# Nanobody Against NusA: Reading an Interface One Mutation at a Time

The target is the probable transcription termination protein NusA, a protein that works with RNA polymerase during transcription; the chain used here may be only one of its domains. The binder is a nanobody of 119 residues. Both are numbered sequentially along the chains shown.

Target sequence: MKKKFDKEAIQAINLFEEETGVEVIDFIQDEESAYFLVEEGKAGLAIGKNGEKIKKIGEMLGKRIKVFEYEADDKSLVKNMVMEANSIKIKKHKAFVNVDKGDRGKVIGNNGSNIKKVRTLLKRNSDLEDLKLK

Starting binder sequence: EVQLVESGGGLVQPGGSLRLSCAASGRGVRIYLMGWFRQAPGQEREFVALITMHHGDTDYSDSAKGRFTISRDNAKNTVYLQMNSLKPEDTGVYFCAALRPALYRPAYWGQGTQVTVSS

Structure prediction before any mutation:
């Protein structure tokens, strides 16, 4: 299956891999943020000491950067992408996620910007078809 | 380190079928994306088919569509290429590859298996 990335996305992925030495599994962005799904166990290496690598990449791209670790286990992958989750249940290829009331806005994002990107990455990289926030 | 071993090549008549296999082995490296490439004498390697190991999503070259099917067996860490309606222009060495997933860059190659389609 061929993923279609435009020139801007290819440049961002190449920059990330060059700066961090960490392989990008998947990528999604909007005007404000760029989300990188990376090799299992490599998020710390990608972030760098005191976040310096991610800060540099963010400045070069003009965006806020998020880095998530890939996991083959669907529940673990959801937890990596929604660290605020108190519980996660998987039913019929859907993740049902609970977060504290005060964290709901952060997980959803402005106009759903965060949860939309999270859902897209989950659909591409797991057996999940949807994520529902309770 | 990933090792890829192809098998199933051979001599076949036009219109015939072959099934190629690629067994992946190695510790400490996760394989996200695998594919088949082929190389005719004097030509560069060309893309044939790919499959995602987790979802089983596939993509094919124009020449492979409708005739070739890629599949995987995660329990055996193996991918297959079913090739039907073979033509002389399908002749070449078929290579299995493990690809970097975001930009589809081959990272590991097998040794190749010969497919010859001739009368």
């Amino acid at each position: 299956m061929k993923k279609k990335f435009d020139k801007e996305a290819i440049q961002a992925i190449n920059l990330f891999e060059e700066e961090t030495g960490v392989e990008v599994i998947d990528f999604i962005q909007d005007e404000e943020s760029a989300y990188f799904l990376v090799e299992e166990g490599k998020a710390g290496l990608a972030i760098g000491k005191n976040g310096e690598k991610i800060k540099k990449i963010g400045e070069m791209l003009g965006k806020r950067i998020k880095v998530f670790e890939y996991e083959a286990d669907d529940k673990s992958l959801v937890k990596n992408m929604v660290m605020e989750a108190n519980s996660i249940k998987i039913k019929k290829h859907k993740a049902f996620v609970n977060v504290d009331k005060g964290d709901r806005g952060k997980v959803i994002g402005n106009n759903g910007s965060n949860i939309k990107k999270v859902r897209t990455l989950l659909k591409r990289n797991s057996d999940l078809e949807d994520l529902k926030l309770k | 380190e990933v090792q890829l071993v192809e098998s199933g090549g051979g001599l076949v008549q036009p219109g015939g079928s072959l099934r190629l296999s690629c067994a992946a082995s190695g510790r400490g490296v996760r394989i996200y994306l695998m594919g088949w490439f082929r190389q005719a004498p004097g030509q560069e390697r060309e893309f044939v088919a790919l499959i995602t190991m987790h979802h089983g999503d596939t993509d094919y070259s124009d020449s492979a569509k409708g005739r070739f099917t890629i599949s995987r067996d995660n329990a055996k860490n193996t991918v297959y290429l079913q090739m039907n309606s073979l033509k002389p222009e399908d002749t070449g060495v078929y290579f299995c590859a493990a690809l970097r997933p975001a930009l589809y860059r081959p990272a590991y190659w097998g040794q190749g298996t010969q497919v010859t389609v001739s009368s």

Every effect on binding given here comes from a computed score of the interface, and the structures are modelled too; nothing has been measured.

In the starting model, all three binder loops touch the target. From CDR1, Tyr32 packs against target residues Ile25 and Tyr70. From CDR2, Leu50 rests on Met1 and His54 on Ala72, while the side chains of His55 and Asp59 hydrogen-bond to the backbones of Ser126 and Lys2. CDR3 supplies the rest. Its Pro101 lies against Glu23 and Ile25, and Ala102 against Ile13 and Val24. Leu103 reaches a greasy patch made by Phe5, Ile10 and Ile13, the two isoleucines being on a helix. Tyr104 covers Met1, Lys2 and Lys3, and Arg105 hydrogen-bonds to Asn14.

Each round below mutates the current lead, meaning the best design so far.

## Round 1: Pro101 to Tyr

Q: Position 101 sits in CDR3. What happens when its proline becomes tyrosine?

A: Predicted affinity rises sharply, and Tyr101 joins the current lead. Pro101 packs on the target's Glu23 and Ile25. Tyr101 instead pairs backbone to backbone with Ile25, on a strand, and lays its side chain on Asp26 and Arg124. The whole pose shifts as well: Arg30 now forms salt bridges with Asp74 and Asp127, while Arg105 gives up Asn14. Tyrosine's ring, with its polar hydroxyl, probably suits this mixed surface, though the shift makes its own share hard to isolate.

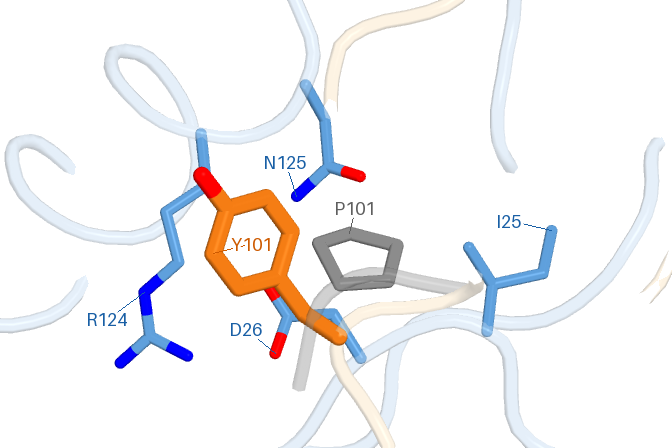
Pro101 to Tyr, with the old side chain in gray, the new one in orange and target residues Ile25, Asp26, Arg124 and Asn125 in blue; the old binder is laid onto the new pose. Here and below, any dashes link polar atoms that lie close in one sampled model; the text follows the consensus of the predictions, so the two can differ.

## Round 2: Tyr101 to Arg

Q: Would a long, positively charged side chain serve at position 101?

A: The mutant comes out far behind in the prediction, so the current lead keeps Tyr101. That tyrosine pairs with the backbone of Ile25 and packs on Asp26 and Arg124. With arginine, the model never settles on a placement it can trust, so there are no new contacts to read. Arginine has no aromatic ring to lay on this surface, which may be part of the problem.

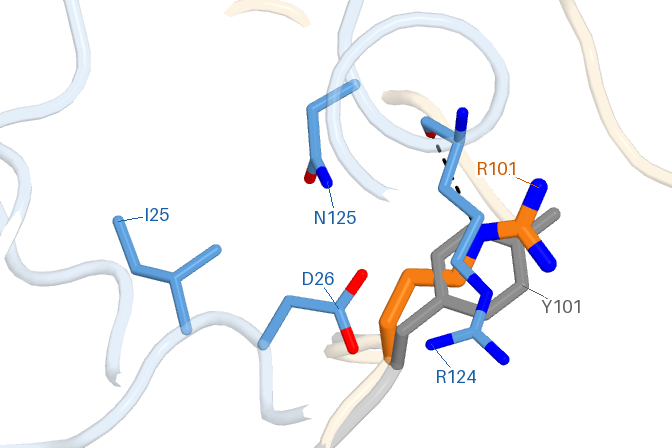
Tyr101 to Arg, with target residues Ile25, Asp26, Arg124 and Asn125.

## Round 3: Leu103 to Trp

Q: Leu103, also in CDR3, becomes tryptophan, the largest side chain. How does the design fare?

A: Computed binding goes down by a wide margin, and the mutation is dropped. In the current lead, Leu103 nestles among the target's Phe5, Ile10 and Ile13. The tryptophan version yields no reliable pose. Tryptophan is greasy too, so size is the likelier difficulty: the patch may have no room for it.

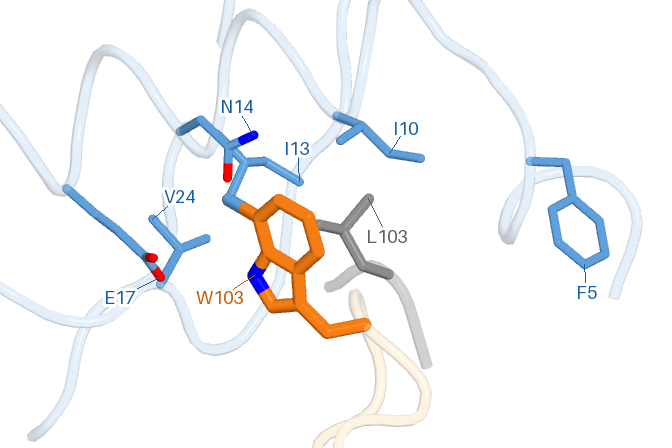
Leu103 to Trp, with target residues Phe5, Ile10, Ile13, Asn14, Glu17 and Val24.

## Round 4: Arg105 to Tyr

Q: What if Arg105, further along CDR3, gives way to tyrosine?

A: Predicted binding is much weaker, and arginine stays. In the current lead, Arg105 makes a salt bridge with Glu17 on a target helix, and its side chain hydrogen-bonds to the backbone of Val24. The mutant's position cannot be modelled with confidence. Tyrosine carries no positive charge to answer Glu17, a plausible reason for the drop.

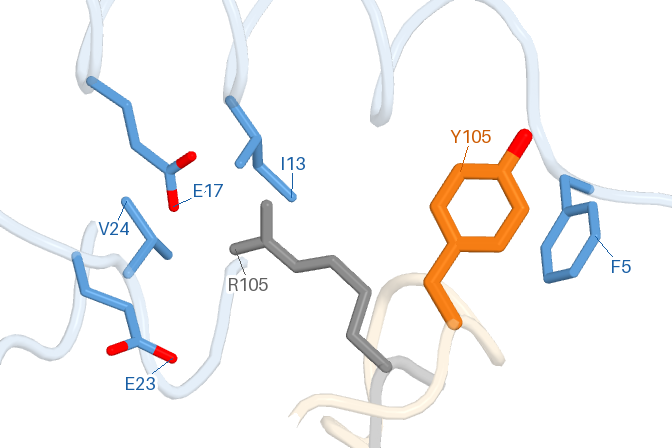
Arg105 to Tyr, with target residues Phe5, Ile13, Glu17, Glu23 and Val24.

## Round 5: Leu103 to Phe

Q: Phenylalanine is smaller than tryptophan but bulkier than leucine. How does it do at position 103?

A: It comes out behind in the prediction, by a clear but not extreme margin, and Leu103 is retained. Phe103 still packs on the target's Ile10 and Ile13 but loses Phe5. The ring seems to be a poorer fit than leucine's compact, branched side chain.

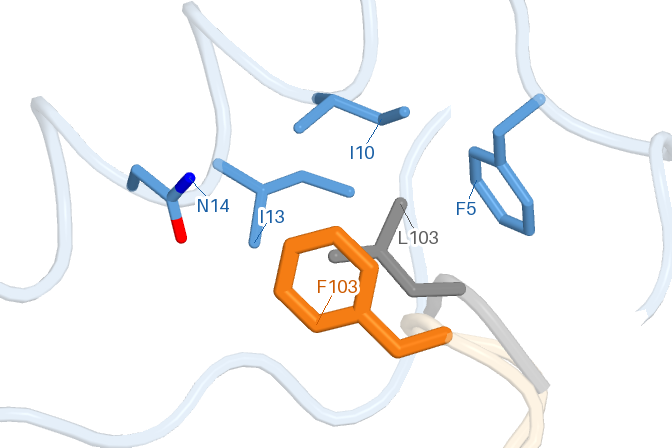
Leu103 to Phe, with target residues Phe5, Ile10, Ile13 and Asn14.

## Round 6: Tyr101 to Leu

Q: Does position 101 accept a purely greasy side chain?

A: Predicted affinity falls steeply, and the current lead is unchanged. Tyr101's partners are the backbone of Ile25 and the side chains of Asp26 and Arg124; for Leu101 the model offers no dependable arrangement. Leucine has neither a ring nor a polar group, and two of the three neighbors are charged, so a poor match is a reasonable inference.

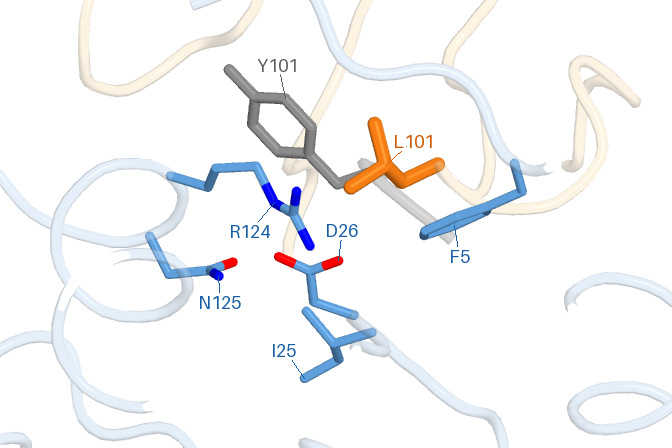
Tyr101 to Leu, with target residues Phe5, Ile25, Asp26, Arg124 and Asn125.

## Round 7: Arg100 to Met

Q: Next door, Arg100 is swapped for methionine, which is long but uncharged. What is the result?

A: Computed binding drops heavily, and Arg100 remains. In the current lead it forms salt bridges with the target's Glu23 and Glu39 and also packs on Glu23 and Ile25. No trustworthy pose emerges for the mutant. Methionine could still pack but cannot pair with acids, so the missing charge is the likely cost.

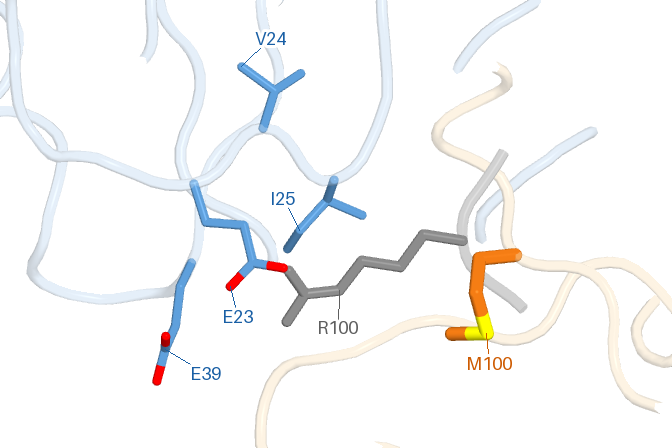
Arg100 to Met, with target residues Glu23, Val24, Ile25 and Glu39.

## Round 8: Tyr101 to Glu

Q: A negative charge is now placed at position 101. Is it tolerated?

A: The prediction puts this mutant far behind, and Tyr101 is kept. The tyrosine's contacts with Ile25, Asp26 and Arg124 have no reliable counterpart, because the glutamate version finds no firm pose. Like arginine and leucine here, glutamate lacks an aromatic ring, which may be what the site misses.

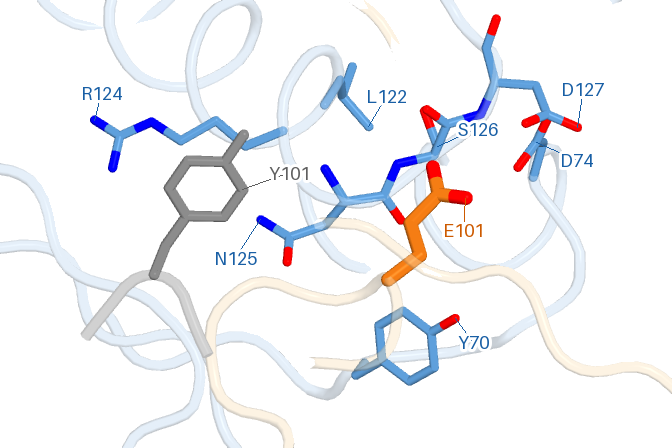
Tyr101 to Glu, laid onto the earlier design's pose, with target residues Tyr70, Asp74, Leu122, Arg124, Asn125, Ser126 and Asp127.

## Round 9: Arg105 to Ala

Q: What happens when Arg105 is trimmed to alanine?

A: Predicted binding is far weaker, and the arginine stays put. Alanine's tiny side chain cannot form the salt bridge to the target's Glu17 or the hydrogen bond to the backbone of Val24. The model is not confident where this mutant sits, so losing those two links is an inferred cause.

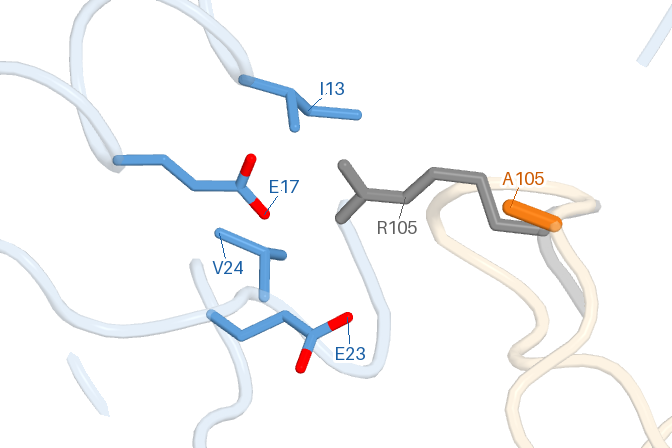
Arg105 to Ala, laid onto the earlier design's pose, with target residues Ile13, Glu17, Glu23 and Val24.

## Round 10: Tyr104 to Trp

Q: One aromatic replaces another at position 104 of CDR3. Where does computed binding go?

A: Down, and by a lot; the current lead is unaltered. Tyr104 packs on the target's Lys3 and Phe5, and the tryptophan version gives no pose worth reading. Tryptophan is bulkier and lacks tyrosine's hydroxyl, but the contacts do not show which difference matters, if either does.

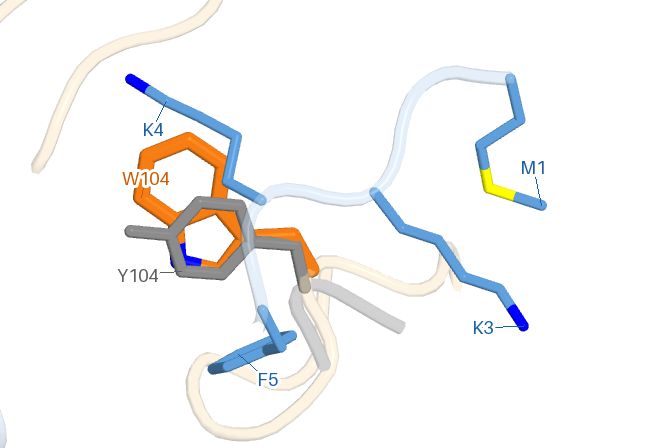
Tyr104 to Trp, with target residues Met1, Lys3, Lys4 and Phe5.

## Round 11: Met53 to Gly

Q: Met53 lies in CDR2 and loses its whole side chain. Does the prediction change?

A: Yes, predicted affinity is lower, plainly though not drastically, and Met53 is kept. Neither residue holds a steady contact with the target. The differences lie elsewhere: Arg30 loses its salt bridge with Asp74 and Tyr32 leaves Asn125 and Ser126, while Ile31 gains Tyr70 and Leu50 gains Met1. These mixed changes do not explain the result cleanly.

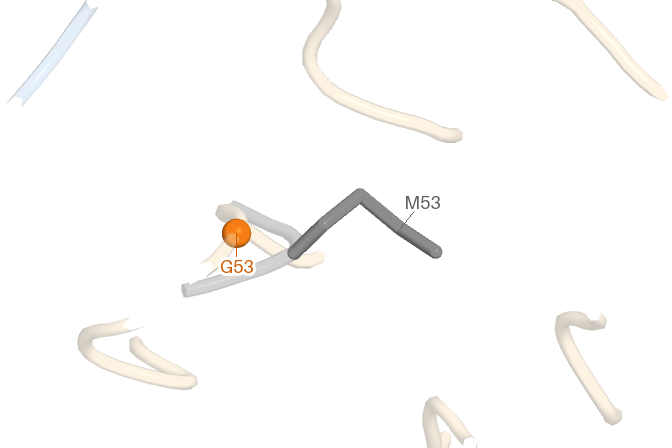
Met53 to Gly, with no target residue close enough to be drawn.

## Round 12: Ile31 to Asn

Q: In CDR1, greasy Ile31 becomes polar asparagine. How does the mutant compare?

A: It comes out ahead in the prediction by a clear margin and becomes the current lead. Ile31 has no steady contact, whereas Asn31 packs on the target's Tyr70 and hydrogen-bonds to Asn125. Nearby, His54 now packs on Asn125 and His55 bonds to the backbones of Lys123 and Ser126, although Arg30 loses Ala72 and Asp74. A small polar side chain probably suits the polar Asn125 better than isoleucine can.

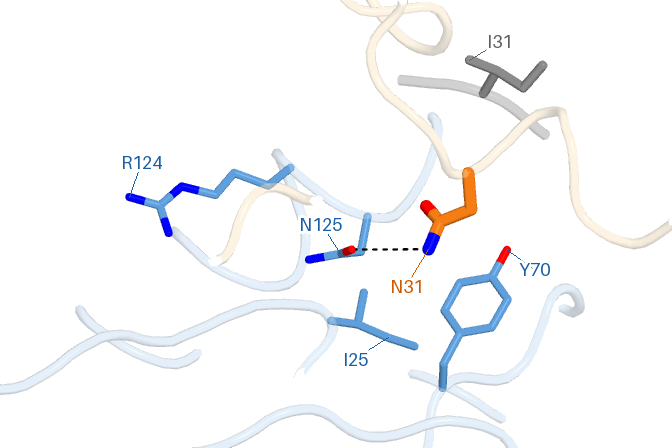
Ile31 to Asn, with target residues Ile25, Tyr70, Arg124 and Asn125.

## Round 13: Arg105 to Tyr

Q: The tyrosine mutation at 105 returns, this time alongside Asn31. Does the new background alter the verdict?

A: No, predicted affinity again falls a long way, and Arg105 stays. This time there is a pose to examine. Tyr105 packs on the target's Phe5 but has lost Glu17 and the backbone of Val24. Tyr101 also loses its pairing with Ile25 and its packing on Asp26. Greasy contact apparently does not make up for the missing charge.

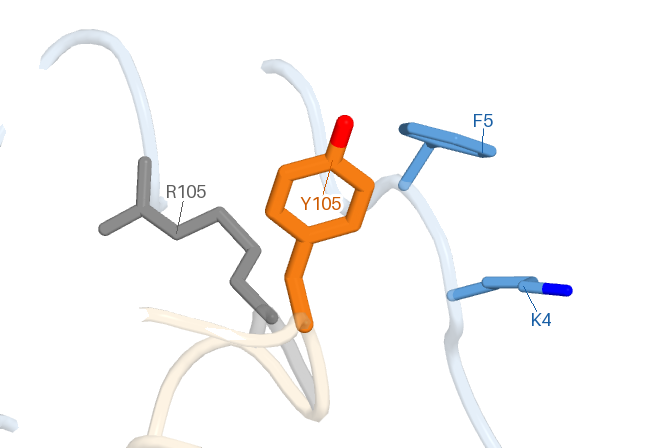
Arg105 to Tyr, the old binder laid onto the new pose, with target residues Lys4 and Phe5.

## Round 14: Leu103 to Val

Q: Larger side chains have been tried at 103. What does the smaller valine do?

A: Computed binding is much weaker, and leucine holds its place. Leu103 packs on Phe5, Ala9, Ile10 and Ile13 of the target; Val103 keeps only Ala9 and Ile10. Valine is probably too short to fill the patch. Tyr101 also loses Ile25 and Asp26, so the damage is not confined to position 103.

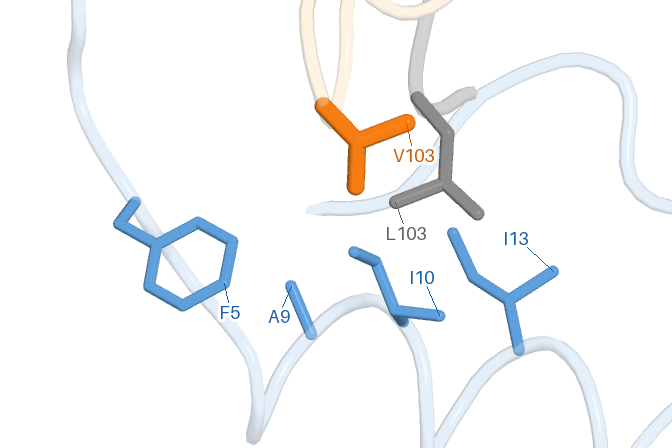
Leu103 to Val, with target residues Phe5, Ala9, Ile10 and Ile13.

## Round 15: Arg105 to Ala

Q: Alanine is tested again at 105, now with Asn31 present. What follows?

A: The mutant lands far behind in the prediction, and the current lead stands. Ala105 makes only a glancing contact with the target's Phe5, in place of the salt bridge to Glu17 and the bond to Val24's backbone. Tyr101 again lets go of Ile25 and Asp26. Alanine has neither the length nor the charge to replace arginine, which fits the large drop.

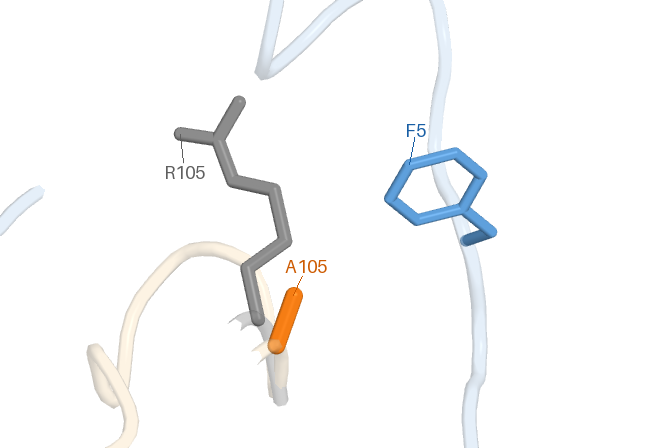
Arg105 to Ala, the old binder laid onto the new pose, with target residue Phe5.

## Round 16: Arg100 to Ile

Q: Can a branched, greasy isoleucine stand in for Arg100?

A: Predicted binding is weaker, clearly but not severely, so arginine remains. Arg100 has a salt bridge with the target's Glu23 and packs on Ile25; Ile100 merely packs on Glu23. Tyr101 gains a hydrogen bond to the backbone of Arg124, yet the total still falls. An uncharged side chain beside an acid is a likely weakness.

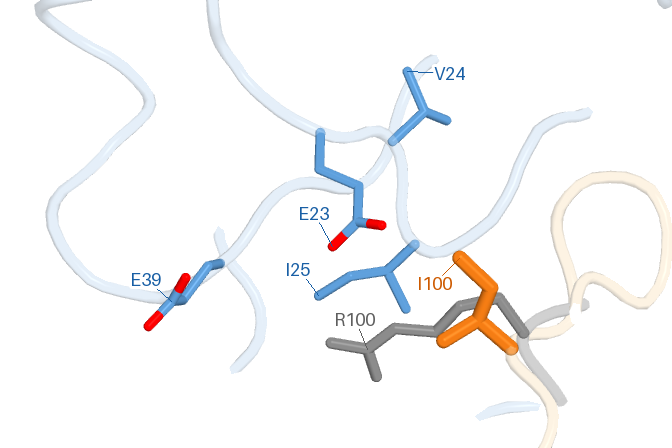
Arg100 to Ile, with target residues Glu23, Val24, Ile25 and Glu39.

## Round 17: Asn31 to Phe

Q: Finally for CDR1, Asn31 becomes phenylalanine. Does a large ring work there?

A: Predicted affinity is far lower, and Asn31 is kept. Phe31 holds no steady contact, so both the packing on the target's Tyr70 and the hydrogen bond to Asn125 disappear. Arg105 also loses its bond to the backbone of Val24. Phenylalanine cannot hydrogen-bond through its side chain, which may explain part of the fall.

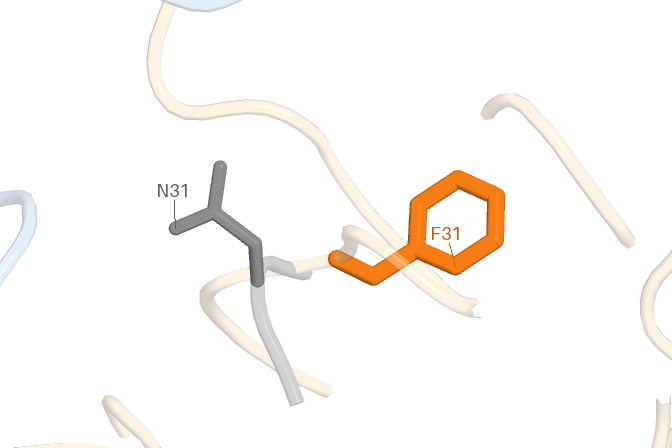
Asn31 to Phe, the old binder laid onto the new pose, with no target residue close enough to be drawn.

## The Best Design and What the Target Wants

The best design overall is the starting nanobody with two mutations, Pro101 to Tyr and Ile31 to Asn. Its predicted binding is far stronger than that of the start.

Final binder sequence: EVQLVESGGGLVQPGGSLRLSCAASGRGVRNYLMGWFRQAPGQEREFVALITMHHGDTDYSDSAKGRFTISRDNAKNTVYLQMNSLKPEDTGVYFCAALRYALYRPAYWGQGTQVTVSS

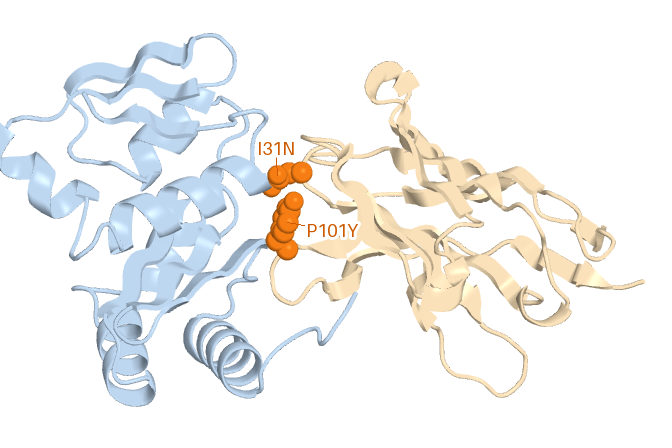
The whole final complex, with the target in pale blue, the binder in pale orange and the side chains that differ from the start as orange spheres.

The predictions favor a CDR3 that combines a greasy anchor with well-placed charge. At 103, leucine does best: valine, phenylalanine and tryptophan all fall behind, so the patch around Phe5, Ala9, Ile10 and Ile13 seems to want a mid-sized, flexible, greasy side chain.

At 105, the predictions favor arginine, facing Glu17 and the backbone of Val24; tyrosine and alanine fail in both backgrounds. At 100, arginine again suits acidic Glu23, and neither methionine nor isoleucine replaces it. Avoid giving up positive charge at either position.

At 101, tyrosine beats proline, arginine, leucine and glutamate beside Ile25, Asp26 and Arg124. An aromatic ring with a polar group looks suitable, though no other aromatic was tried. At 104, keep tyrosine over tryptophan, for reasons that remain unclear.

In CDR1, position 31 favors small, polar asparagine near Tyr70 and Asn125, over isoleucine or phenylalanine. Arg30, His54 and His55 also make polar contacts around Lys123 to Leu128 in the final model, but they were never mutated, so their importance is only suggested. Met53 shows that a residue without steady contacts can still matter to the prediction, so it should not be assumed free to change.